# Mutating an antibody Fv against a Weissella confusa lipid kinase family protein

The starting design was an antibody Fv modelled against a diacylglycerol/lipid kinase family protein from Weissella confusa, of which the sequence here may be a single domain.

Target: MAKKMHYTFFVNPAARSGKSMVVWGEVEQFLKSTGVAFDSRLSTAPGELRKWAYQYAKYEDSADRQLVVVGGDGSLNEVINGLLLIQKEVSHWLIFQRDQETILHVLTVSQGRL

Starting design: VH: QVQLVQSGAEVKKPGASVKVSCKASGYIFGSYGLSWVRQAPGQGLEWMGVIDRSGDTEYAQKLQGRVTMTTDTSTSTAYMELRSLRSDDTAVYYCARIGQGALDVWGQGTTVTVSS VL: DIQMTQSPSSLSASVGDRVTITCRASEDVFGLLSWYQQKPGKAPKLLIYAVNRLKTGVPSRFSGSGSGTDFTLTISSLQPEDFATYYCQQIYRGFTFGQGTKLEIK

This is the structural model for those sequences.
């Protein structure tokens, strides 16, 4: 039986001079139209992404879930640092750094990365 | 679908212990943390504690020393034991799964009555 | 422990009213804040997670806002089925609830 993936998005809407919010809007619309299972959190202050990543690793990361970061290098670093507090060799999280418009395409190709 | 089904109502005397079970289905049980919450008659929700994906626990300070939370992954069942019961432990006890950064799925509740 | 204080403790309102319930945390909870609805004799139900994200199936008349320590649940046009008790909860450190806000029909 094929596993159905659930995607959790940690979004920094202010990243890349606000471009991350525009990209997220397009990604969210696409996800809703396809029925892909997902949830999202949009940060409003520095440090939130790190705390969210820690909580995610401790309580809800699983084999049928993928974590996606929408933001720049600083956002990616926050999430990685939060995950590493829980020593993540058993984690199935997947982190992609946004590049221009590839965030959407990278999301569709990110399955199975350990 | 994701479900949490709890054990039936219990009536206990002061000084006894109670152990409530919470059987999960529809998801990978060991991949999610669980929290226990209780509600005394006519009162609000009171957090009791949590057990994380690794089996590590954190309990509300008020209950430290009287409560034990465990899981059995082979049966997809979580347990909460409350010892040295008092009349003010009379409540409905809920288990809930931690997902989406919240308690996203709740059991139906287990009524525990402590009376002399 | 992080203390969560809701206001008001109760209110009466009419169908169609706009209702606002507030929740204050004793310290920053970093957006790890959720809202639940509970009807008598039933388990609570998650309405809103991560401050402002609606759980699937929750009507769009519900919304959440806030940051840091101050948060708000709003029902834009109250419906008969919305009469219930509402709780906020943080899960940053401990998983403490507000004391609840009972919403009654006028």
């Amino acid at each position: 039986m094929a596993k159905k993936m659930h995607y959790t998005f940690f979004v920094n809407p202010a990243a890349r001079s606000g471009k991350s919010m525009v990209v997220w809007g397009e990604v969210e619309q696409f996800l809703k139209s396809t029925g892909v299972a997902f949830d999202s959190r949009l940060s409003t202050a520095p440090g939130e992404l790190r705390k969210w990543a820690y909580q995610y690793a401790k309580y809800e990361d699983s084999a049928d879930r993928q974590l996606v970061v929408v933001g720049g290098d600083g956002s990616l670093n926050e999430v990685i640092n939060g995950l590493l507090l829980i020593q993540k060799e058993v984690s199935h999280w997947l982190i992609f750094q946004r590049d221009q418009e590839t965030i959407l395409h990278v999301l569709t190709v990110s399955q199975g990365r350990l | 679908q994701v479900q949490l089904v709890q054990s039936g109502a219990e009536v206990k005397k002061p000084g006894a212990s109670v152990k409530v079970s919470c059987k999960a289905s529809g998801y990978i049980f060991g991949s999610y943390g669980l929290s226990w919450v209780r509600q005394a008659p006519g009162q609000g929700l009171e957090w009791m504690g949590v057990i994380d994906r690794s089996g590590d626990t954190e309990y509300a300070q008020k209950l430290q020393g009287r409560v034990t939370m465990t899981t059995d992954t082979s049966t997809s069942t979580a347990y909460m034991e409350l010892r040295s019961l008092r009349s003010d432990d009379t409540a409905v006890y809920y288990c809930a799964r931690i997902g989406q950064g919240a308690l996203d799925v709740w059991g139906q509740g287990t009524t525990v009555t402590v009376s002399s | 422990d992080i203390q969560m204080t809701q206001s008001p403790s109760s209110l009466s309102a009419s169908v169609g009213d706009r209702v606002t319930i507030t929740c204050r945390a004793s310290e920053d909870v970093f957006g790890l804040l959720s809202w639940y609805q509970q009807k008598p004799g039933k388990a609570p139900k998650l309405l809103i997670y991560a401050v402002n994200r609606l759980k699937t199936g929750v009507p769009s008349r519900f919304s959440g806002s806030g940051s840091g320590t101050d948060f708000t649940l709003t029902i834009s046009s109250l419906q008969p089925e919305d009469f219930a008790t509402y709780y906020c909860q943080q899960i940053y450190r401990g998983f403490t609830f507000g004391q609840g806000t009972k919403l009654e029909i006028k």

Numbering runs sequentially along each chain, without an antibody scheme, and binder residues are labelled heavy or light. The structures and the effects on binding all come from a prediction model, so they are plausible estimates and not measurements.

The heavy chain lay along target residues A57 to R65. Heavy V50, heavy I98 and light F95 gathered around target Y59, heavy D52 formed a salt bridge with target K58, and the CDR-H3 backbone hydrogen-bonded to target E60. The light chain covered the target's helical residues E48, K51 and W52 and its strand from D39 to R41.

## Trial 1: heavy R53K + light F30L + light R53Q

Computed binding went up relative to the start. In CDR-H2, heavy K53 kept the hydrogen bonds to the backbone of target A57 and K58 but no longer approached target K88, perhaps easing charge repulsion. Light L30 preserved the phenylalanine's contacts in CDR-L1. In CDR-L2, light Q53 gave up a salt bridge to target E28 while still bonding to target S40. The three mutations were carried forward together as the running best.

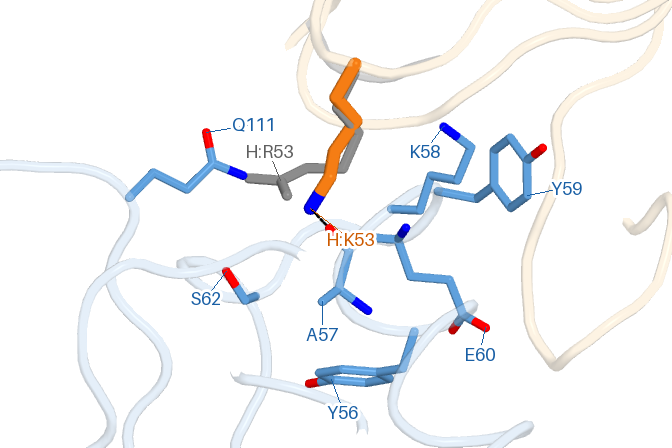
Heavy R53K near target A57, K58 and Y59, with the old side chain gray, the new one orange and target residues blue. Dashes in these pictures mark polar contacts in a single prediction; only those that persist from model to model count as bonds in the text.

## Trial 2: heavy Q100R + light Y49L

Predicted affinity decreased sharply. Heavy R100 in CDR-H3 met target D39 and E60 much as glutamine had. In the framework, light L49 rested against target R41 instead of D39 and, lacking a hydroxyl, lost the tyrosine's bond to the target S40 backbone. Light Q53 also lost its bond to that serine, suggesting a looser hold on the strand. Neither mutation was kept.

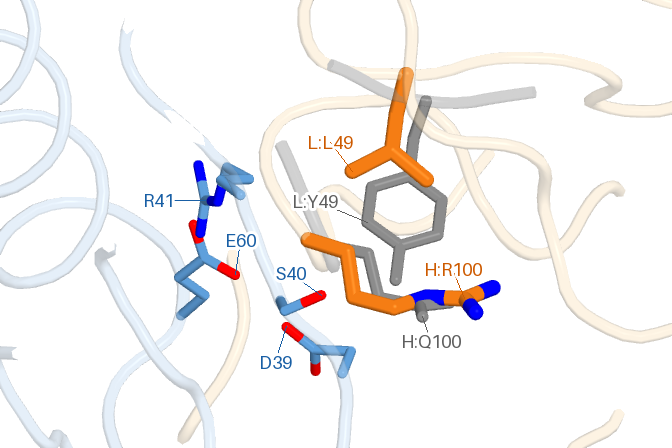
Heavy Q100R + light Y49L beside target D39, S40, R41 and E60.

## Trial 3: heavy I28P + heavy S31I + light F95M

This variant was a much poorer predicted binder and was dropped. In CDR-H1, heavy P28 only grazed target D64 and heavy I31 settled against target S62, while neighbouring heavy Y32 lost its packing with target E60. Light M95 in CDR-L3 still reached target Y59, although a flexible chain may support that ring less well than phenylalanine.

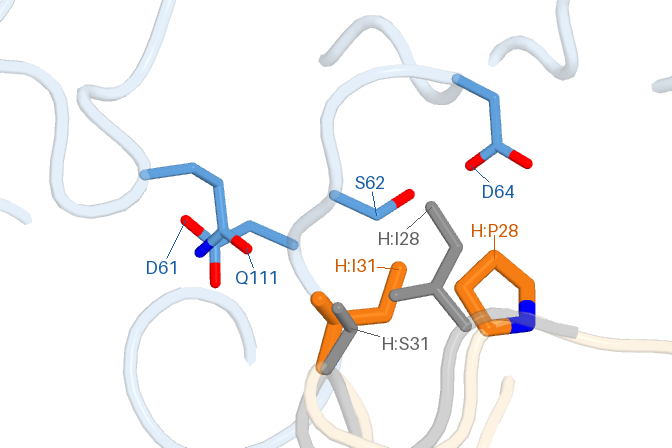
Heavy I28P + heavy S31I near target D61, S62 and D64.

## Trial 4: heavy I98Y + light A50N + light F95W

The set was predicted to be strongly deleterious, leaving the running best unchanged. Heavy I98 and light F95 had both touched target Y59, and light A50 had lain against target R41. All three side chains grew, so crowding is plausible, but the variant could not be placed reliably and its contacts are unknown.

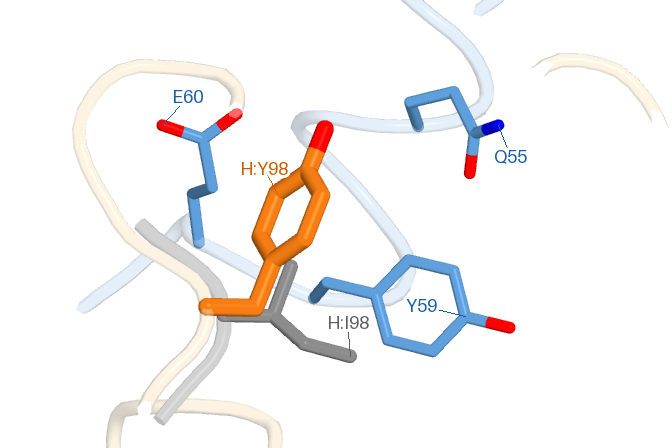
Heavy I98Y with target Q55, Y59 and E60.

## Trial 5: heavy G101D + light L32Y + light Y49G

Computed binding went far down, and the set was discarded. No dependable complex emerged, so only the old contacts offer clues. The heavy G101 backbone had bonded to target E60, which might repel an aspartate. Light L32 had fitted against target K51, W52 and Q55, where tyrosine may be too large, and light Y49G removed a side chain that had met target D39 and S40.

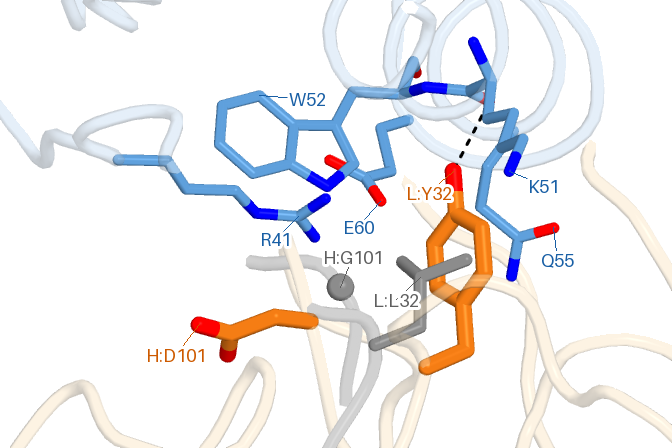
Light L32Y + heavy G101D among target R41, K51, W52, Q55 and E60.

## Trial 6: heavy D52Y + heavy K53R

This CDR-H2 pair was expected to reduce affinity greatly and was not retained. Its placement was uncertain, but tyrosine cannot replace the salt bridge from heavy D52 to target K58. Heavy K53R also restored the arginine that had earlier sat near target K88. Both mutations may have worsened the charge match.

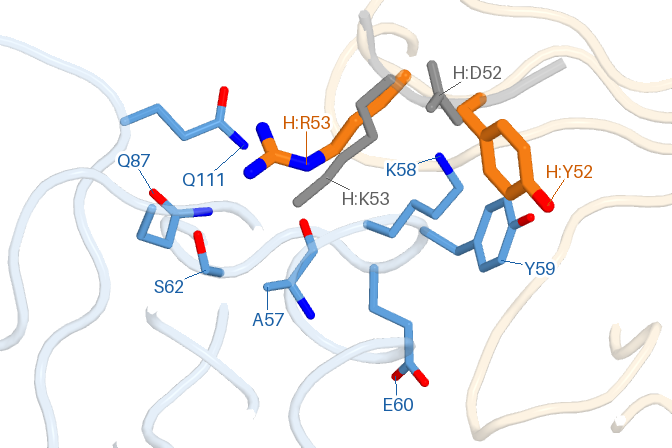
Heavy D52Y + heavy K53R, laid onto the earlier design's pose, near target A57, K58 and Y59.

## Trial 7: heavy K53M + heavy I98L + light I91Q

Predicted affinity fell steeply, so the running best stood. Previously, heavy K53 had bonded to the target A57 backbone, heavy I98 had touched target Y59, and the light I91 backbone had bonded to target Q55. Methionine lacks lysine's hydrogen-bond donor, and leucine branches differently from isoleucine, but without a trustworthy structure the cause remained open.

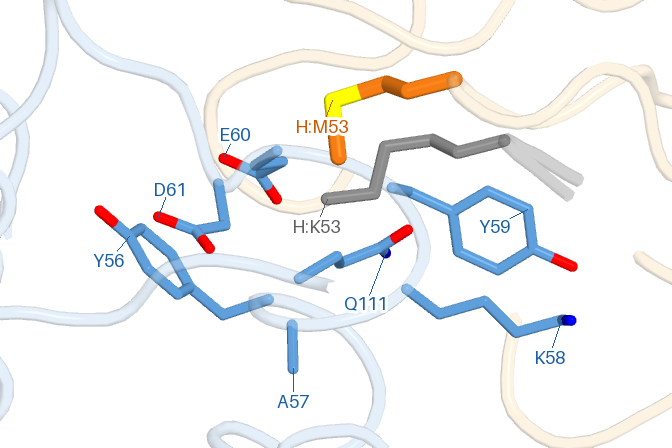
Heavy K53M beside target A57, K58, Y59 and E60.

## Trial 8: heavy S31Y + heavy I98W + heavy Q100H

The result was a far poorer predicted binder, which was set aside. Heavy S31 had only brushed target Y59 to D61, whereas heavy I98 had contacted target Y59 and heavy Q100 target D39 and E60. Rings at these positions may have been too bulky, though the modelled arrangement was too doubtful to show this.

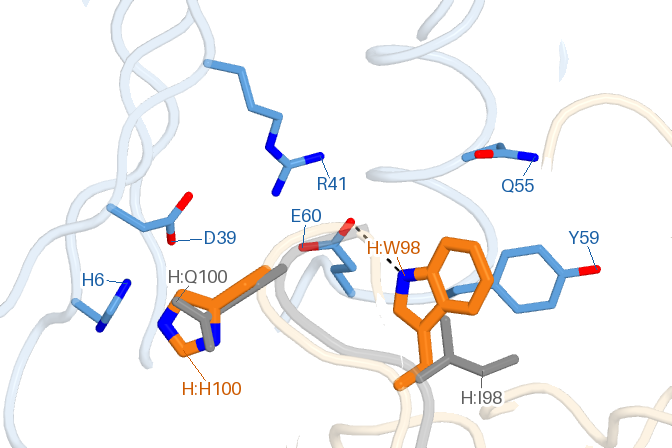
Heavy I98W + heavy Q100H with target D39, R41, Y59 and E60.

## Trial 9: heavy Y32W + light G31Y + light Q53S

These mutations were predicted to be highly deleterious and were left behind. Heavy Y32W removed the tyrosine that had bonded to target R65, light G31Y added a large ring near target E48 and W52, and light Q53S shortened a partner of target S40. The new contacts could not be established.

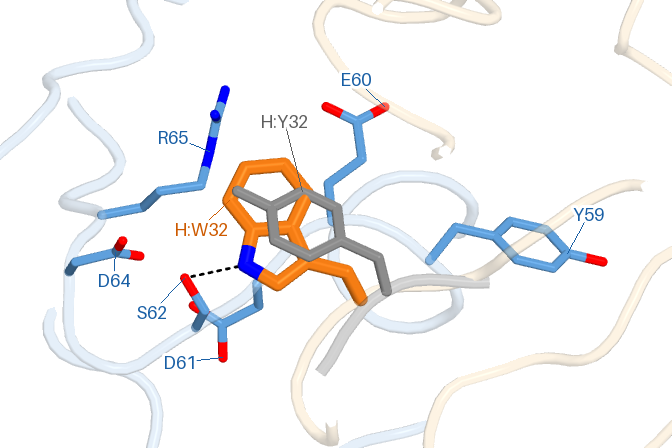
Heavy Y32W near target E60, D61 and R65.

## Trial 10: heavy Y32F + heavy G99S + light Q53D

Computed binding went down. Heavy F32 lay against target E60 and R65 but lacked the hydroxyl to bond to the arginine, which heavy S99 in CDR-H3 engaged instead. Light D53 lost the glutamine's bond to target S40 and scarcely reached the strand. The added bond apparently did not offset the losses, and the set was not kept.

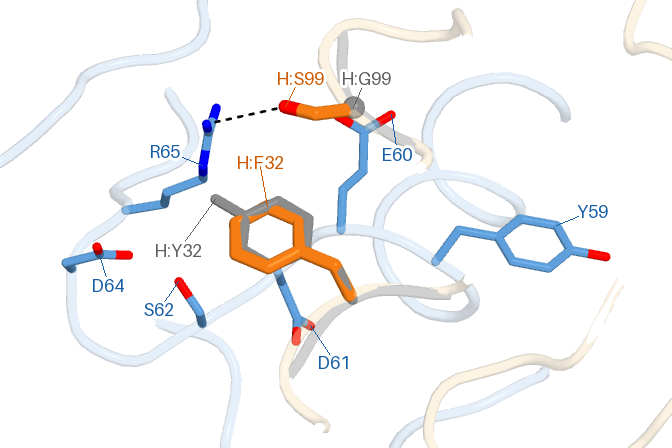
Heavy Y32F + heavy G99S beside target E60, D61 and R65.

## Trial 11: light L32M + light F95I

Predicted affinity decreased greatly, and the pair was discarded. Light M32 retained the contacts with target K51, W52 and Q55, but nearby light L30 lost its hold on the first two. Light I95 no longer touched target Y59 consistently, suggesting that isoleucine lacked phenylalanine's reach. Either mutation could have contributed.

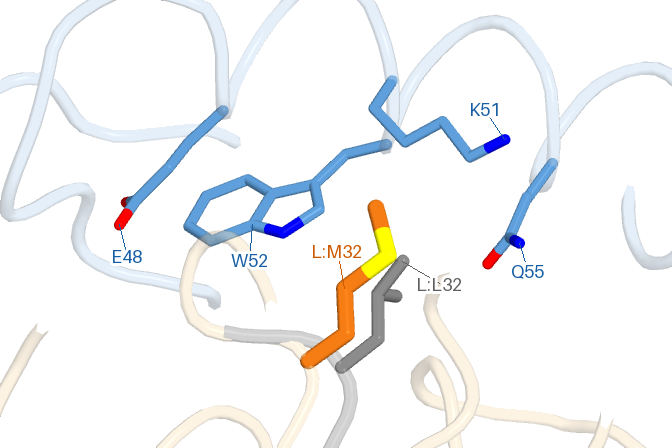
Light L32M with target E48, K51, W52 and Q55.

## Trial 12: light L30F + light Q53K

This pair was expected to reduce affinity and did not replace the running best. Light F30 kept target K51 and W52 but lost target E48, while light K53 engaged target S40 as glutamine had. Packing also lapsed between light L32 and target K51 and between heavy Y32 and target E60, hinting at a shifted fit.

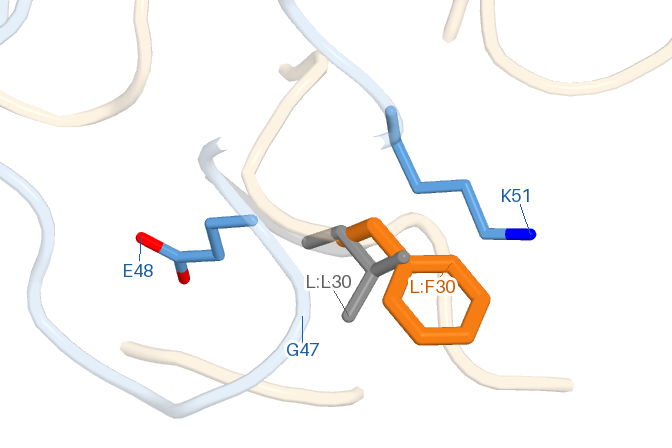
Light L30F near target G47, E48 and K51.

## Trial 13: heavy G101S + light G31S

Predicted affinity increased. Heavy S101 kept its backbone bond to target E60 and added a hydrogen bond to target R41. Where glycine had only skimmed the surface, light S31 bonded to target T44 and E48 and rested on target W52. Small hydroxyl side chains seemed able to reach polar partners without crowding. Both serines joined the running best.

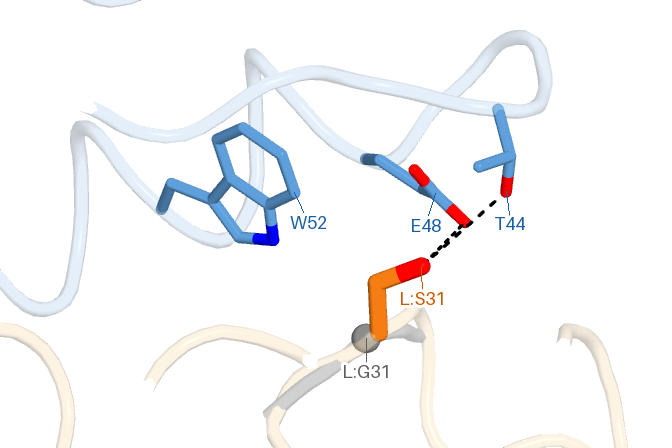
Light G31S beside target T44, E48 and W52.

## Trial 14: heavy S31A + heavy S101I + light Q53R

Computed binding dropped sharply, and none of these mutations was retained. Heavy A31 touched target S62 but lost the backbone bond that heavy S31 had by then formed with target D61. Heavy I101 pressed against target R41 and W52 without the serine's side-chain bond, and light R53 touched target S40 without bonding to it. Packing was apparently a poor exchange for these polar interactions.

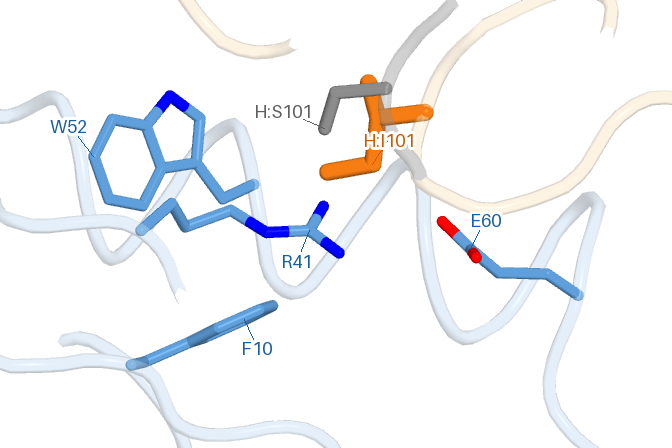
Heavy S101I among target F10, R41, W52 and E60.

## Trial 15: heavy F29I + heavy Y32N + heavy G99S

The combination was predicted to be beneficial and became the running best. Heavy N32 gave up the bond to target R65, and both it and heavy S99 bonded to target E60. Heavy I29, like the phenylalanine, made no lasting target contact. Light Q53 gained contact with target R41, while bonds from heavy S101, light S31 and light Y49 to target E60, T44 and S40, respectively, disappeared. Heavy G99S had also appeared in trial 10, facing target R65, so its value may depend on its neighbours.

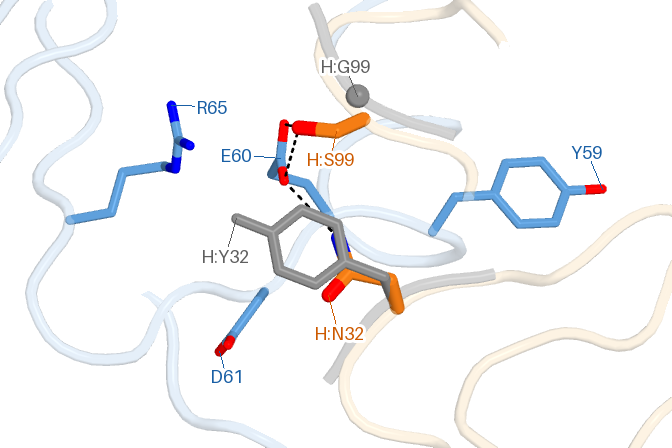
Heavy Y32N + heavy G99S with target Y59, E60, D61 and R65.

## The final design and what the predictions favor

The design from trial 15 was the best overall, a far better predicted binder than the start, with a confidently modelled interface. It carried heavy F29I + Y32N + R53K + G99S + G101S and light F30L + G31S + R53Q.

Final design: VH: QVQLVQSGAEVKKPGASVKVSCKASGYIIGSNGLSWVRQAPGQGLEWMGVIDKSGDTEYAQKLQGRVTMTTDTSTSTAYMELRSLRSDDTAVYYCARISQSALDVWGQGTTVTVSS VL: DIQMTQSPSSLSASVGDRVTITCRASEDVLSLLSWYQQKPGKAPKLLIYAVNQLKTGVPSRFSGSGSGTDFTLTISSLQPEDFATYYCQQIYRGFTFGQGTKLEIK

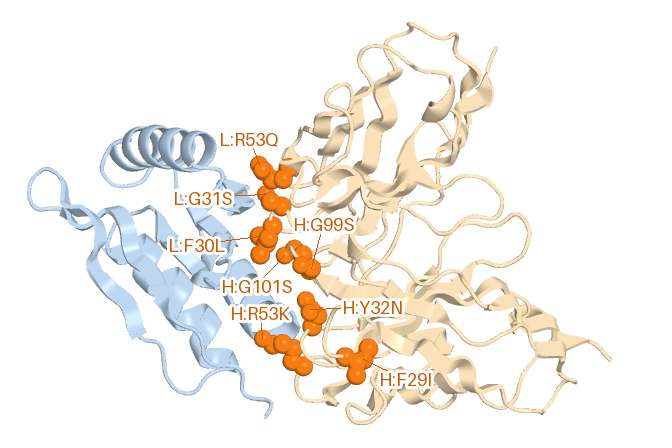
The final complex, with the target pale blue, the binder pale orange and side chains that differ from the start as orange spheres.

Because every trial combined mutations, preferences at single positions are inferences. The predictions favor a hydrophobic cradle of heavy V50, heavy I98 and light F95 around target Y59, flanked by acidic heavy D52 at target K58 and by heavy K53 along the target backbone. Leucines at light 30 and 32 suit the helix around target K51 and W52. Elsewhere, compact neutral side chains that form hydrogen bonds are favored: heavy N32 and heavy S99 for target E60, heavy S101 for target R41, and light S31 for target E48. Glutamine at light 53 suits the strand at target S40.

The predictions argue against enlarging or trimming the cradle, removing the salt bridge to target K58, replacing light Y49, putting a charge at light 53, or substituting bulky side chains for the small polar ones.